Researcher: The target is a Thoeris anti-defense 2-like domain-containing protein, or possibly one domain of it.

Target sequence: MRFEDALAALKMGDAVARSGWNGTGMFIVLMPALYLPPFNTQDTARKVNDRTAKWIGKDTPLDCQPYIAMFTAQKQWQPGWVASQADLLADDWVVVPVEA

Starting binder, an 82-residue minibinder: SAREELNELFQRYPDLLVIFAQFMRLYFLNVDDDDEDDAVEVFLRFLEKYPEKAREILRKYKETGEIDPEEIIELMRDVLSQ

Predicted starting complex, target first:
């Protein structure tokens, strides 16, 4: 499939890869956005912790935009995968099958 | 090792990477105290203790495009309290 179809599959929560990556075990996934209220926020357990607040300020929320991550050929998680021109124009994209 | 076990899970269940990455992100950004536990081991304990919850979270993500941070935080705290 083309990259536009691969992107649609990513948005559906699927992992995708290029068939040309054959034998490497590489794939990409879409990570959702994440919003955490500031450290000084009351009434929620999901606020940023004090460690994070020391870096960003205790009144600053953490607002993470969606991003694409890769599971690499070296079996490492790499946040922030960037498509090449070849990746964008490729037609060998596939959904990675999930075992039962 | 825990890392080898996790990598094998990602080969079999590549969409699990999304849950793992969200779990790791929340582990470091939300959990208040310095935790001496290995984050990968905490995640594997989460999967062992709550496999049906993990499947439900992934299914909801596939349906909505979202993962509820509070749900993950609650489960993470339960695992850490053991």

Where is the site?

Modeller: It spans largely hydrophobic target strands, including Phe27, Met31, Phe71 and Trp77, and the loop and helix from Arg46 to Thr52. All structures and binding changes here are computed, not measured. Each trial mutates the working design, the best binder so far, and is compared with it.

Researcher: In the binder's first helix, Phe10 rests against the target's Phe71. Is F10Q something I'd regret ordering?

Modeller: Probably; predicted binding gets far worse. No reliable placement emerges for the binder, so its new contacts are unknown. A polar amide likely substitutes poorly for a ring against this aromatic surface.

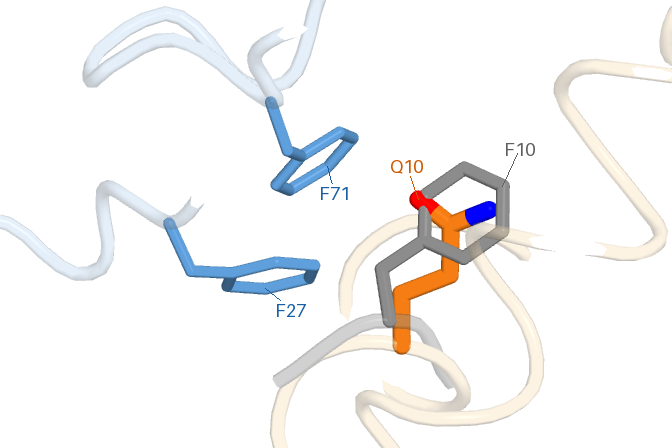
F10Q beside target Phe27 and Phe71, with the old side chain gray, the new one orange and target residues blue. Dashes in these pictures mark polar contacts in a single prediction; some don't hold up in repeat predictions, and the text doesn't count them.

Researcher: Binder Ala21, in the second helix, touches target Met31 and Trp77. With A21G, is the hold any different?

Modeller: Yes, it is predicted to hold better, and A21G is carried forward. Glycine only grazes those two residues, so the contacts don't explain the gain.

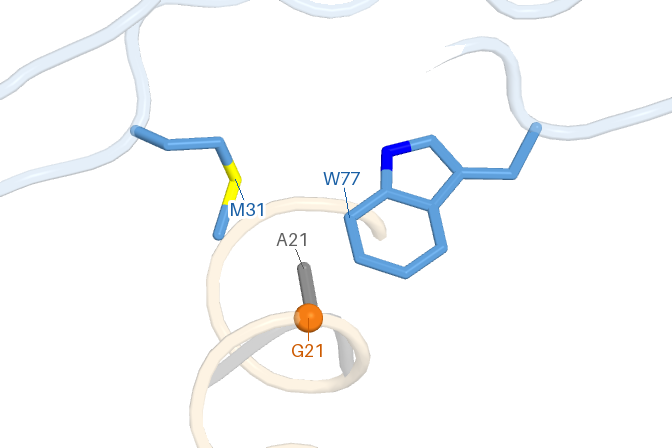
A21G with target Met31 and Trp77.

Researcher: Further along the binder, Asn30 hydrogen-bonds to the target backbone at Ala45 and Lys47, and Val31's backbone bonds to target Asn49. Does N30Y/V31I reduce affinity?

Modeller: No, predicted affinity increases, and both mutations stay. Tyr30 lies against target Arg46, Lys47 and Val48. Ile31 keeps the Asn49 bond, and new hydrogen bonds run from the binder's backbone to target Arg51 and Thr52. The broad ring may help seat this segment, though either mutation could be responsible.

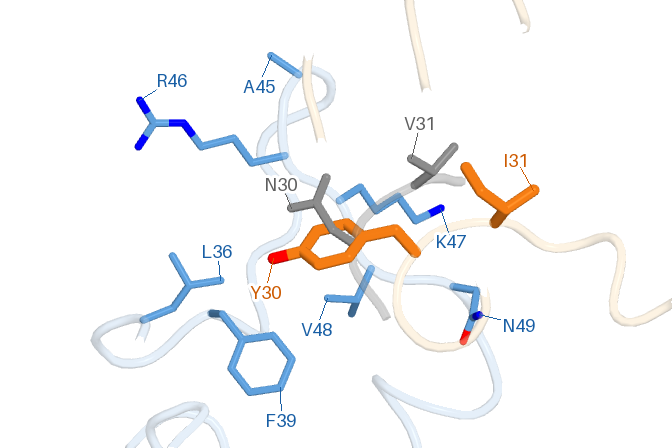
N30Y/V31I with target Leu36, Phe39 and Ala45 through Asn49.

Researcher: Binder Gln11 and Arg77 hydrogen-bond to the target backbone at Gly25 and Lys47, respectively. Would I regret Q11E/R77F?

Modeller: No, modelled binding improves, and both join the working design. Glu11 forms a salt bridge with target Lys75, while Phe77 leans on target Arg46. Pairing opposite charges could help, as could removing a positive charge near Arg46.

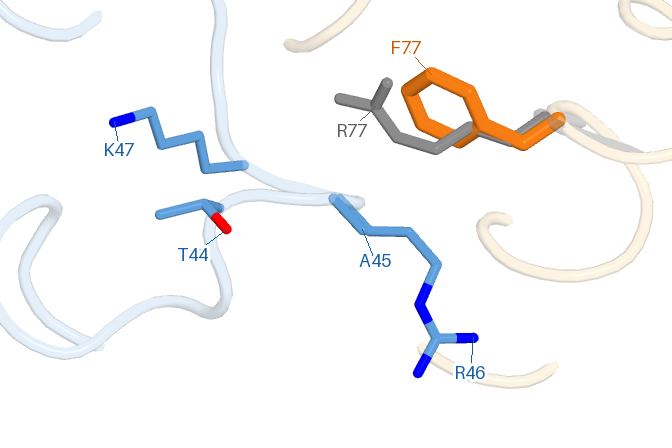
R77F with target Thr44, Ala45, Arg46 and Lys47.

Researcher: Binder Arg12 meets target Glu99 through a salt bridge and a backbone hydrogen bond, and binder Arg25 touches target Leu34 and Cys64. Does R12H/R25G change the hold?

Modeller: Yes, the predicted hold weakens. His12 keeps the backbone bond but loses the salt bridge, and Gly25 makes no lasting contact. Either loss could matter, and glycine may also loosen the helix.

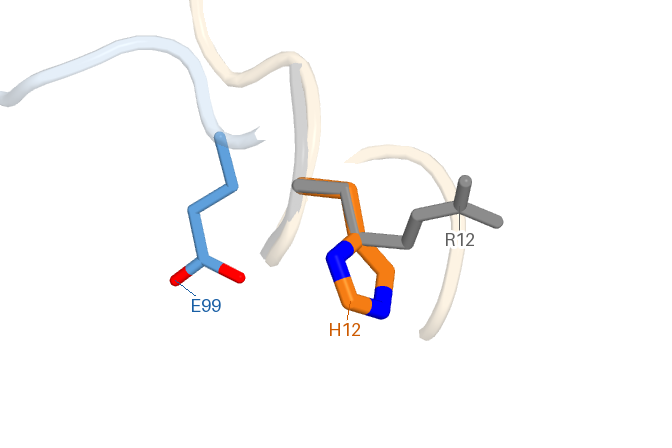
R12H with target Glu99.

Researcher: Take binder Phe10, against target Phe71, and Arg25, against target Leu34 and Cys64. Does F10I/R25Q lower affinity?

Modeller: No, computed affinity seems steady, and the working design stands. Ile10 touches target Phe27 and Phe71, while Gln25 keeps Leu34 and hydrogen-bonds to target Tyr67. Given F10Q, position 10 seems to need hydrophobic character more than a ring.

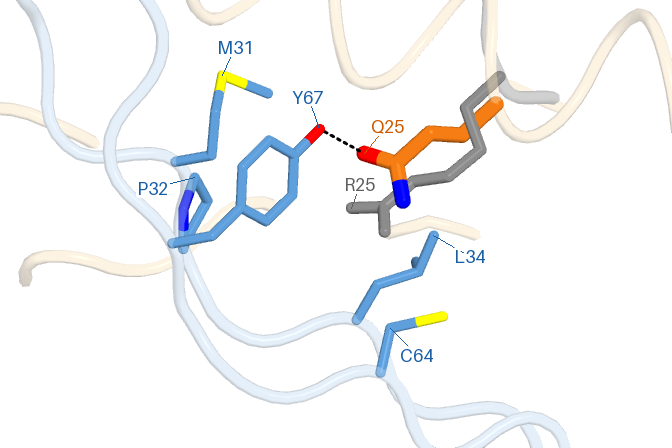
R25Q with target Met31, Pro32, Leu34, Cys64 and Tyr67.

Researcher: Binder Tyr30 now covers target Leu36 and Arg46 through Val48, while Glu74, in the fifth helix, just brushes Arg46. Would ordering Y30F/E74W be a mistake?

Modeller: Probably; predicted binding gets worse. Phe30 keeps the same partners and Trp74 settles against Arg46, but binder Leu26 leaves target Leu36. The cost might lie in the missing hydroxyl, or in replacing an acid near Arg46 with a bulky ring.

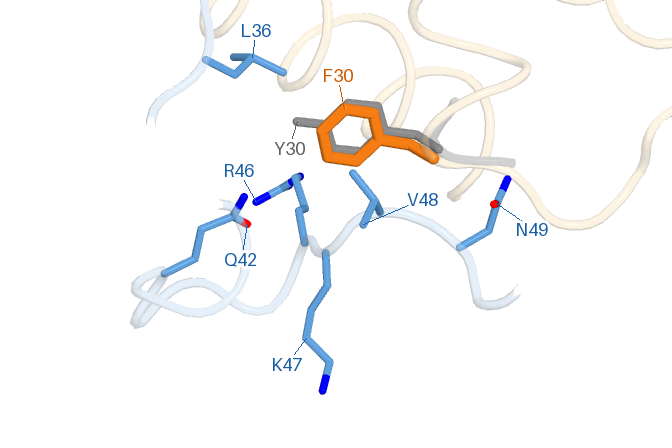
Y30F with target Leu36, Gln42 and Arg46 through Asn49.

Researcher: In the binder's second helix, Pro14 nestles among target Ala15, Phe27, Val96 and Val98, and Leu17 meets target Phe27, Val29, Phe71 and Trp77. Does P14V/L17M hold differently?

Modeller: Yes, it loses much of its predicted hold. Val14 misses Val98, while Met17 adds target Ala69 and Met70. Both remain hydrophobic, so shape likely matters: proline suits a helix start, and leucine is less flexible than methionine.

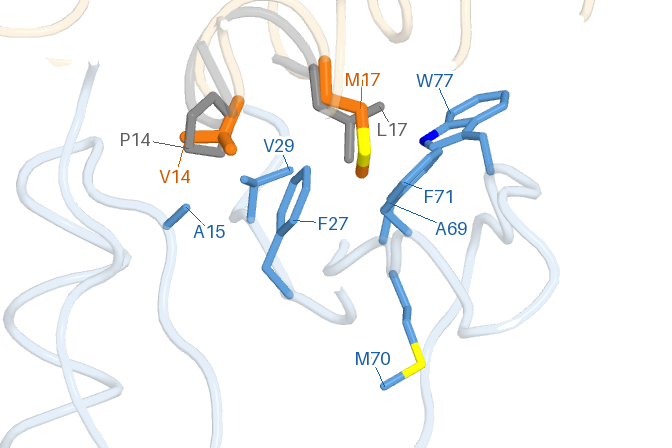
P14V/L17M with target Ala15, Phe27, Val29, Ala69, Met70, Phe71 and Trp77.

Researcher: Binder Arg25 touches target Leu34 and Cys64, and in the following loop Asp32's backbone bonds to target Arg51. Does R25Q/D32P reduce affinity?

Modeller: No, modelled affinity is about the same, so neither is adopted. Gln25 again bonds to target Tyr67. Binder positions 31 and 32 lose their backbone bonds to Arg51, but binder Asp33 gains a salt bridge with it, which may compensate.

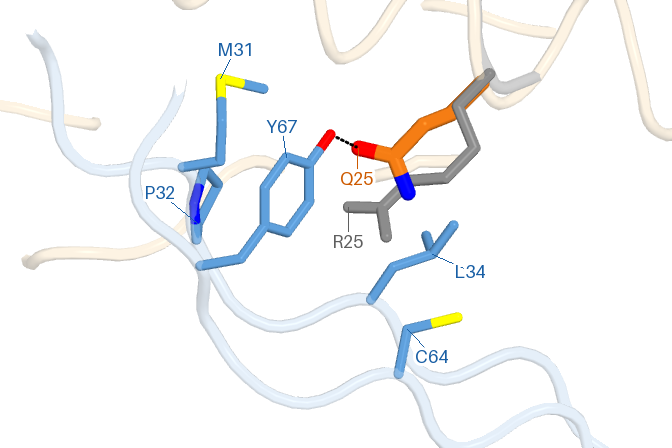
R25Q with target Met31, Pro32, Leu34, Cys64 and Tyr67.

Researcher: Binder Asn7 lies against target Phe71 and Lys75, and Val18 against target Val29 and Met31. Would I regret N7W/V18Y?

Modeller: Probably; binding is predicted to be far worse. Trp7 keeps the same neighbours, but Tyr18 moves to target Gly13 and Leu30, and binder Pro14 loses target Ala15 and Val96. The added bulk plausibly pushes a close-fitting patch apart.

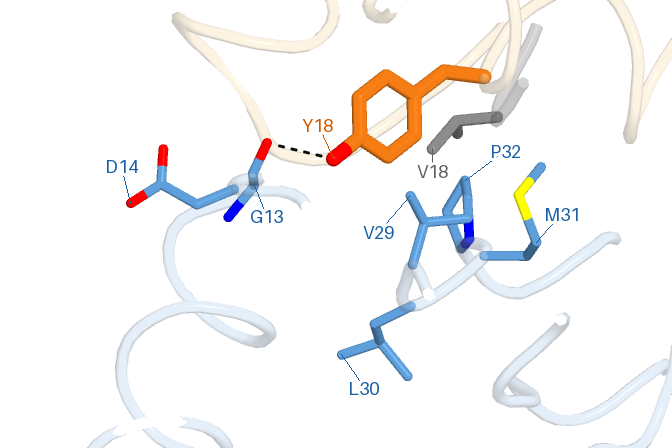
V18Y with target Gly13, Asp14 and Val29 through Pro32.

Researcher: Lys62, in the binder's fourth helix, touches target Gly13. If we swap in K62P, does the hold change?

Modeller: Yes, the computed hold weakens. Pro62 touches target Met12 instead. Proline may distort the helix, and it removes a positive charge that can pair with target Asp14.

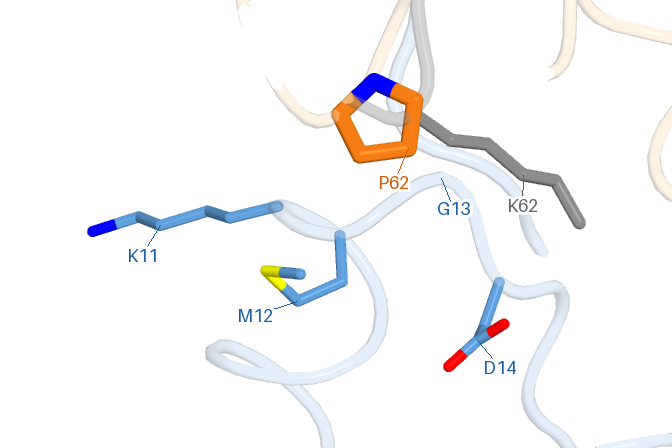
K62P with target Lys11, Met12, Gly13 and Asp14.

Researcher: Binder Asp15 makes only glancing contact with target Gly13, Ala15 and Val98. Does D15E reduce affinity?

Modeller: Yes, predicted affinity decreases. Glu15 reaches Val98 but also comes close to target Asp14. The longer side chain probably brings two negative charges too near each other.

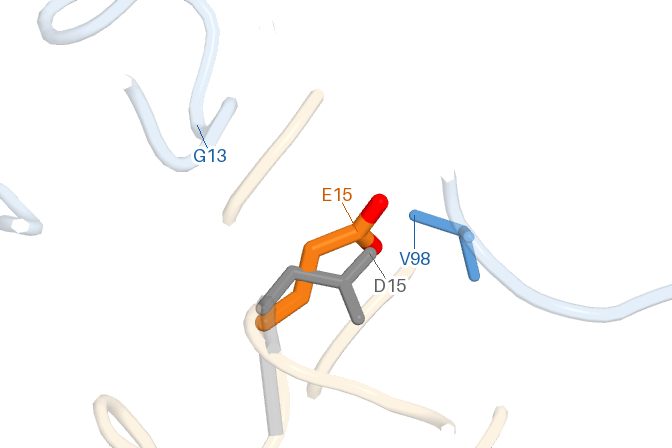
D15E with target Gly13 and Val98.

Researcher: Binder Tyr30 spans target Leu36 and Arg46 through Val48, and binder Ile73 also touches Arg46. Is Y30N/I73L an order I'd regret?

Modeller: Probably; modelled binding falls sharply. Asn30 only skims the loop, while Leu73 touches target Ala45 and Arg46. Binder Phe77 leaves Arg46, and binder Asp32 loses its Arg51 bond and approaches the like-charged target Asp50. This fits the ring supporting that region, although Leu73 may share the blame.

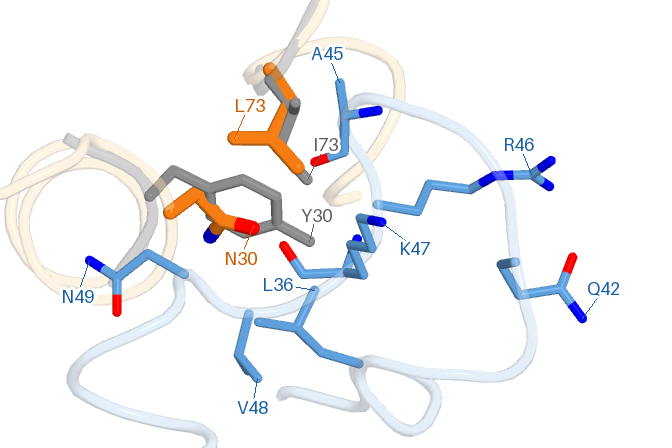
Y30N/I73L with target Leu36, Gln42 and Ala45 through Asn49.

Researcher: Binder Pro14 sits among target Ala15, Phe27, Val96 and Val98, and binder Glu70 forms a salt bridge with target Arg46. Does P14G/E70I alter the hold?

Modeller: Yes, the predicted hold is far weaker. Gly14 hardly engages that patch, binder Leu17 loses target Phe71, and Ile70 trades the salt bridge for contact with target Thr44. Both Pro14 replacements fare badly, suggesting that it matters, but each comes with a second mutation.

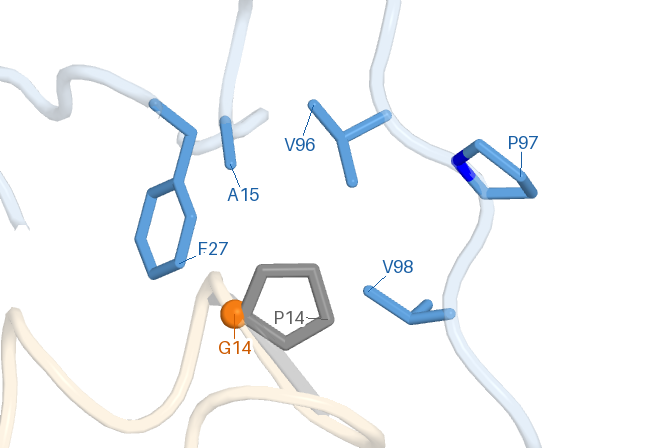
P14G with target Ala15, Phe27, Val96, Pro97 and Val98.

Researcher: Binder Gly21 grazes target Met31 and Trp77, and binder Gln22 touches Met31. Does G21L/Q22Y lower affinity?

Modeller: No, computed affinity increases, and both are carried forward. Leu21 meets Met31, while Tyr22 covers target Met31, Pro32 and Leu34 and hydrogen-bonds to the backbone of target Ala33. Binder Leu17 leaves Trp77, but binder Arg3 and Leu6 reach it. Wider hydrophobic coverage may explain the gain. Since glycine also beats alanine at 21, size alone is no guide there.

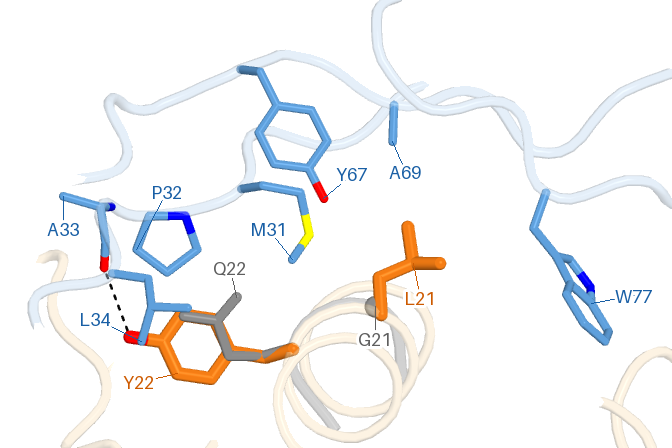
G21L/Q22Y with target Met31 through Leu34, Tyr67, Ala69 and Trp77.

Researcher: Binder Glu11 pairs with target Lys75, and Tyr30 lies across target Leu36 and Arg46 through Val48. Would I regret E11N/Y30T?

Modeller: Probably; predicted binding gets worse. Asn11 loses the salt bridge, Thr30 keeps only Leu36, and binder Phe77 slips off Arg46. Losing either the charge or the ring could account for it.

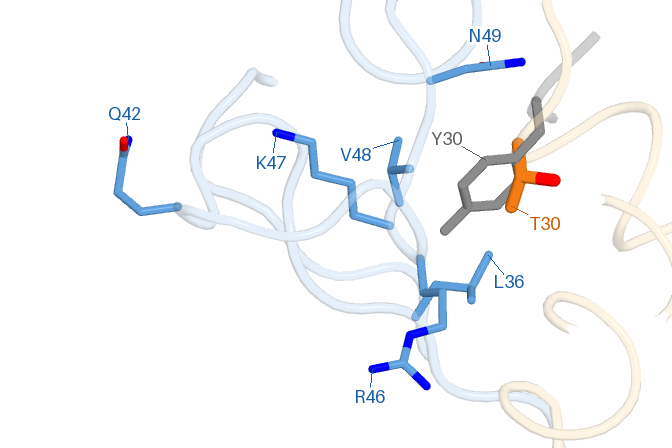
Y30T with target Leu36, Gln42 and Arg46 through Asn49.

Researcher: Which design is best overall?

Modeller: The one carrying Q11E/A21L/Q22Y/N30Y/V31I/R77F relative to the start. It is predicted to bind far better, with a confidently modelled interface.

Final sequence: SAREELNELFERYPDLLVIFLYFMRLYFLYIDDDDEDDAVEVFLRFLEKYPEKAREILRKYKETGEIDPEEIIELMFDVLSQ

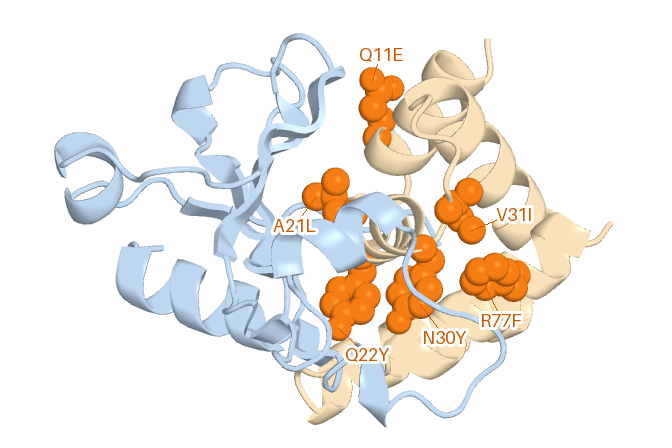
The final complex, with the target pale blue, the binder pale orange and side chains that differ from the start as orange spheres.

Researcher: What does this target want from a binder?

Modeller: The predictions favor a close hydrophobic fit over the target's strands, supplied by binder Phe10, Pro14, Leu17 and Val18 and extended by Leu21 and Tyr22. At the target's Arg46 loop they favor binder Tyr30 and Phe77, with the backbone of binder residues 28 to 32 bonding to target Asn49, Arg51 and Thr52. Around the edges they favor opposite charges: binder Glu11, Arg12 and Lys62 facing target Lys75, Glu99 and Asp14. Binder position 25 appears to tolerate glutamine.

The clearest things to avoid are a polar amide at binder position 10, a longer acid at 15 and proline at 62. Less certainly, because those mutations come in pairs, the predictions disfavor replacing Pro14, putting large rings at 7 and 18, and shrinking Tyr30.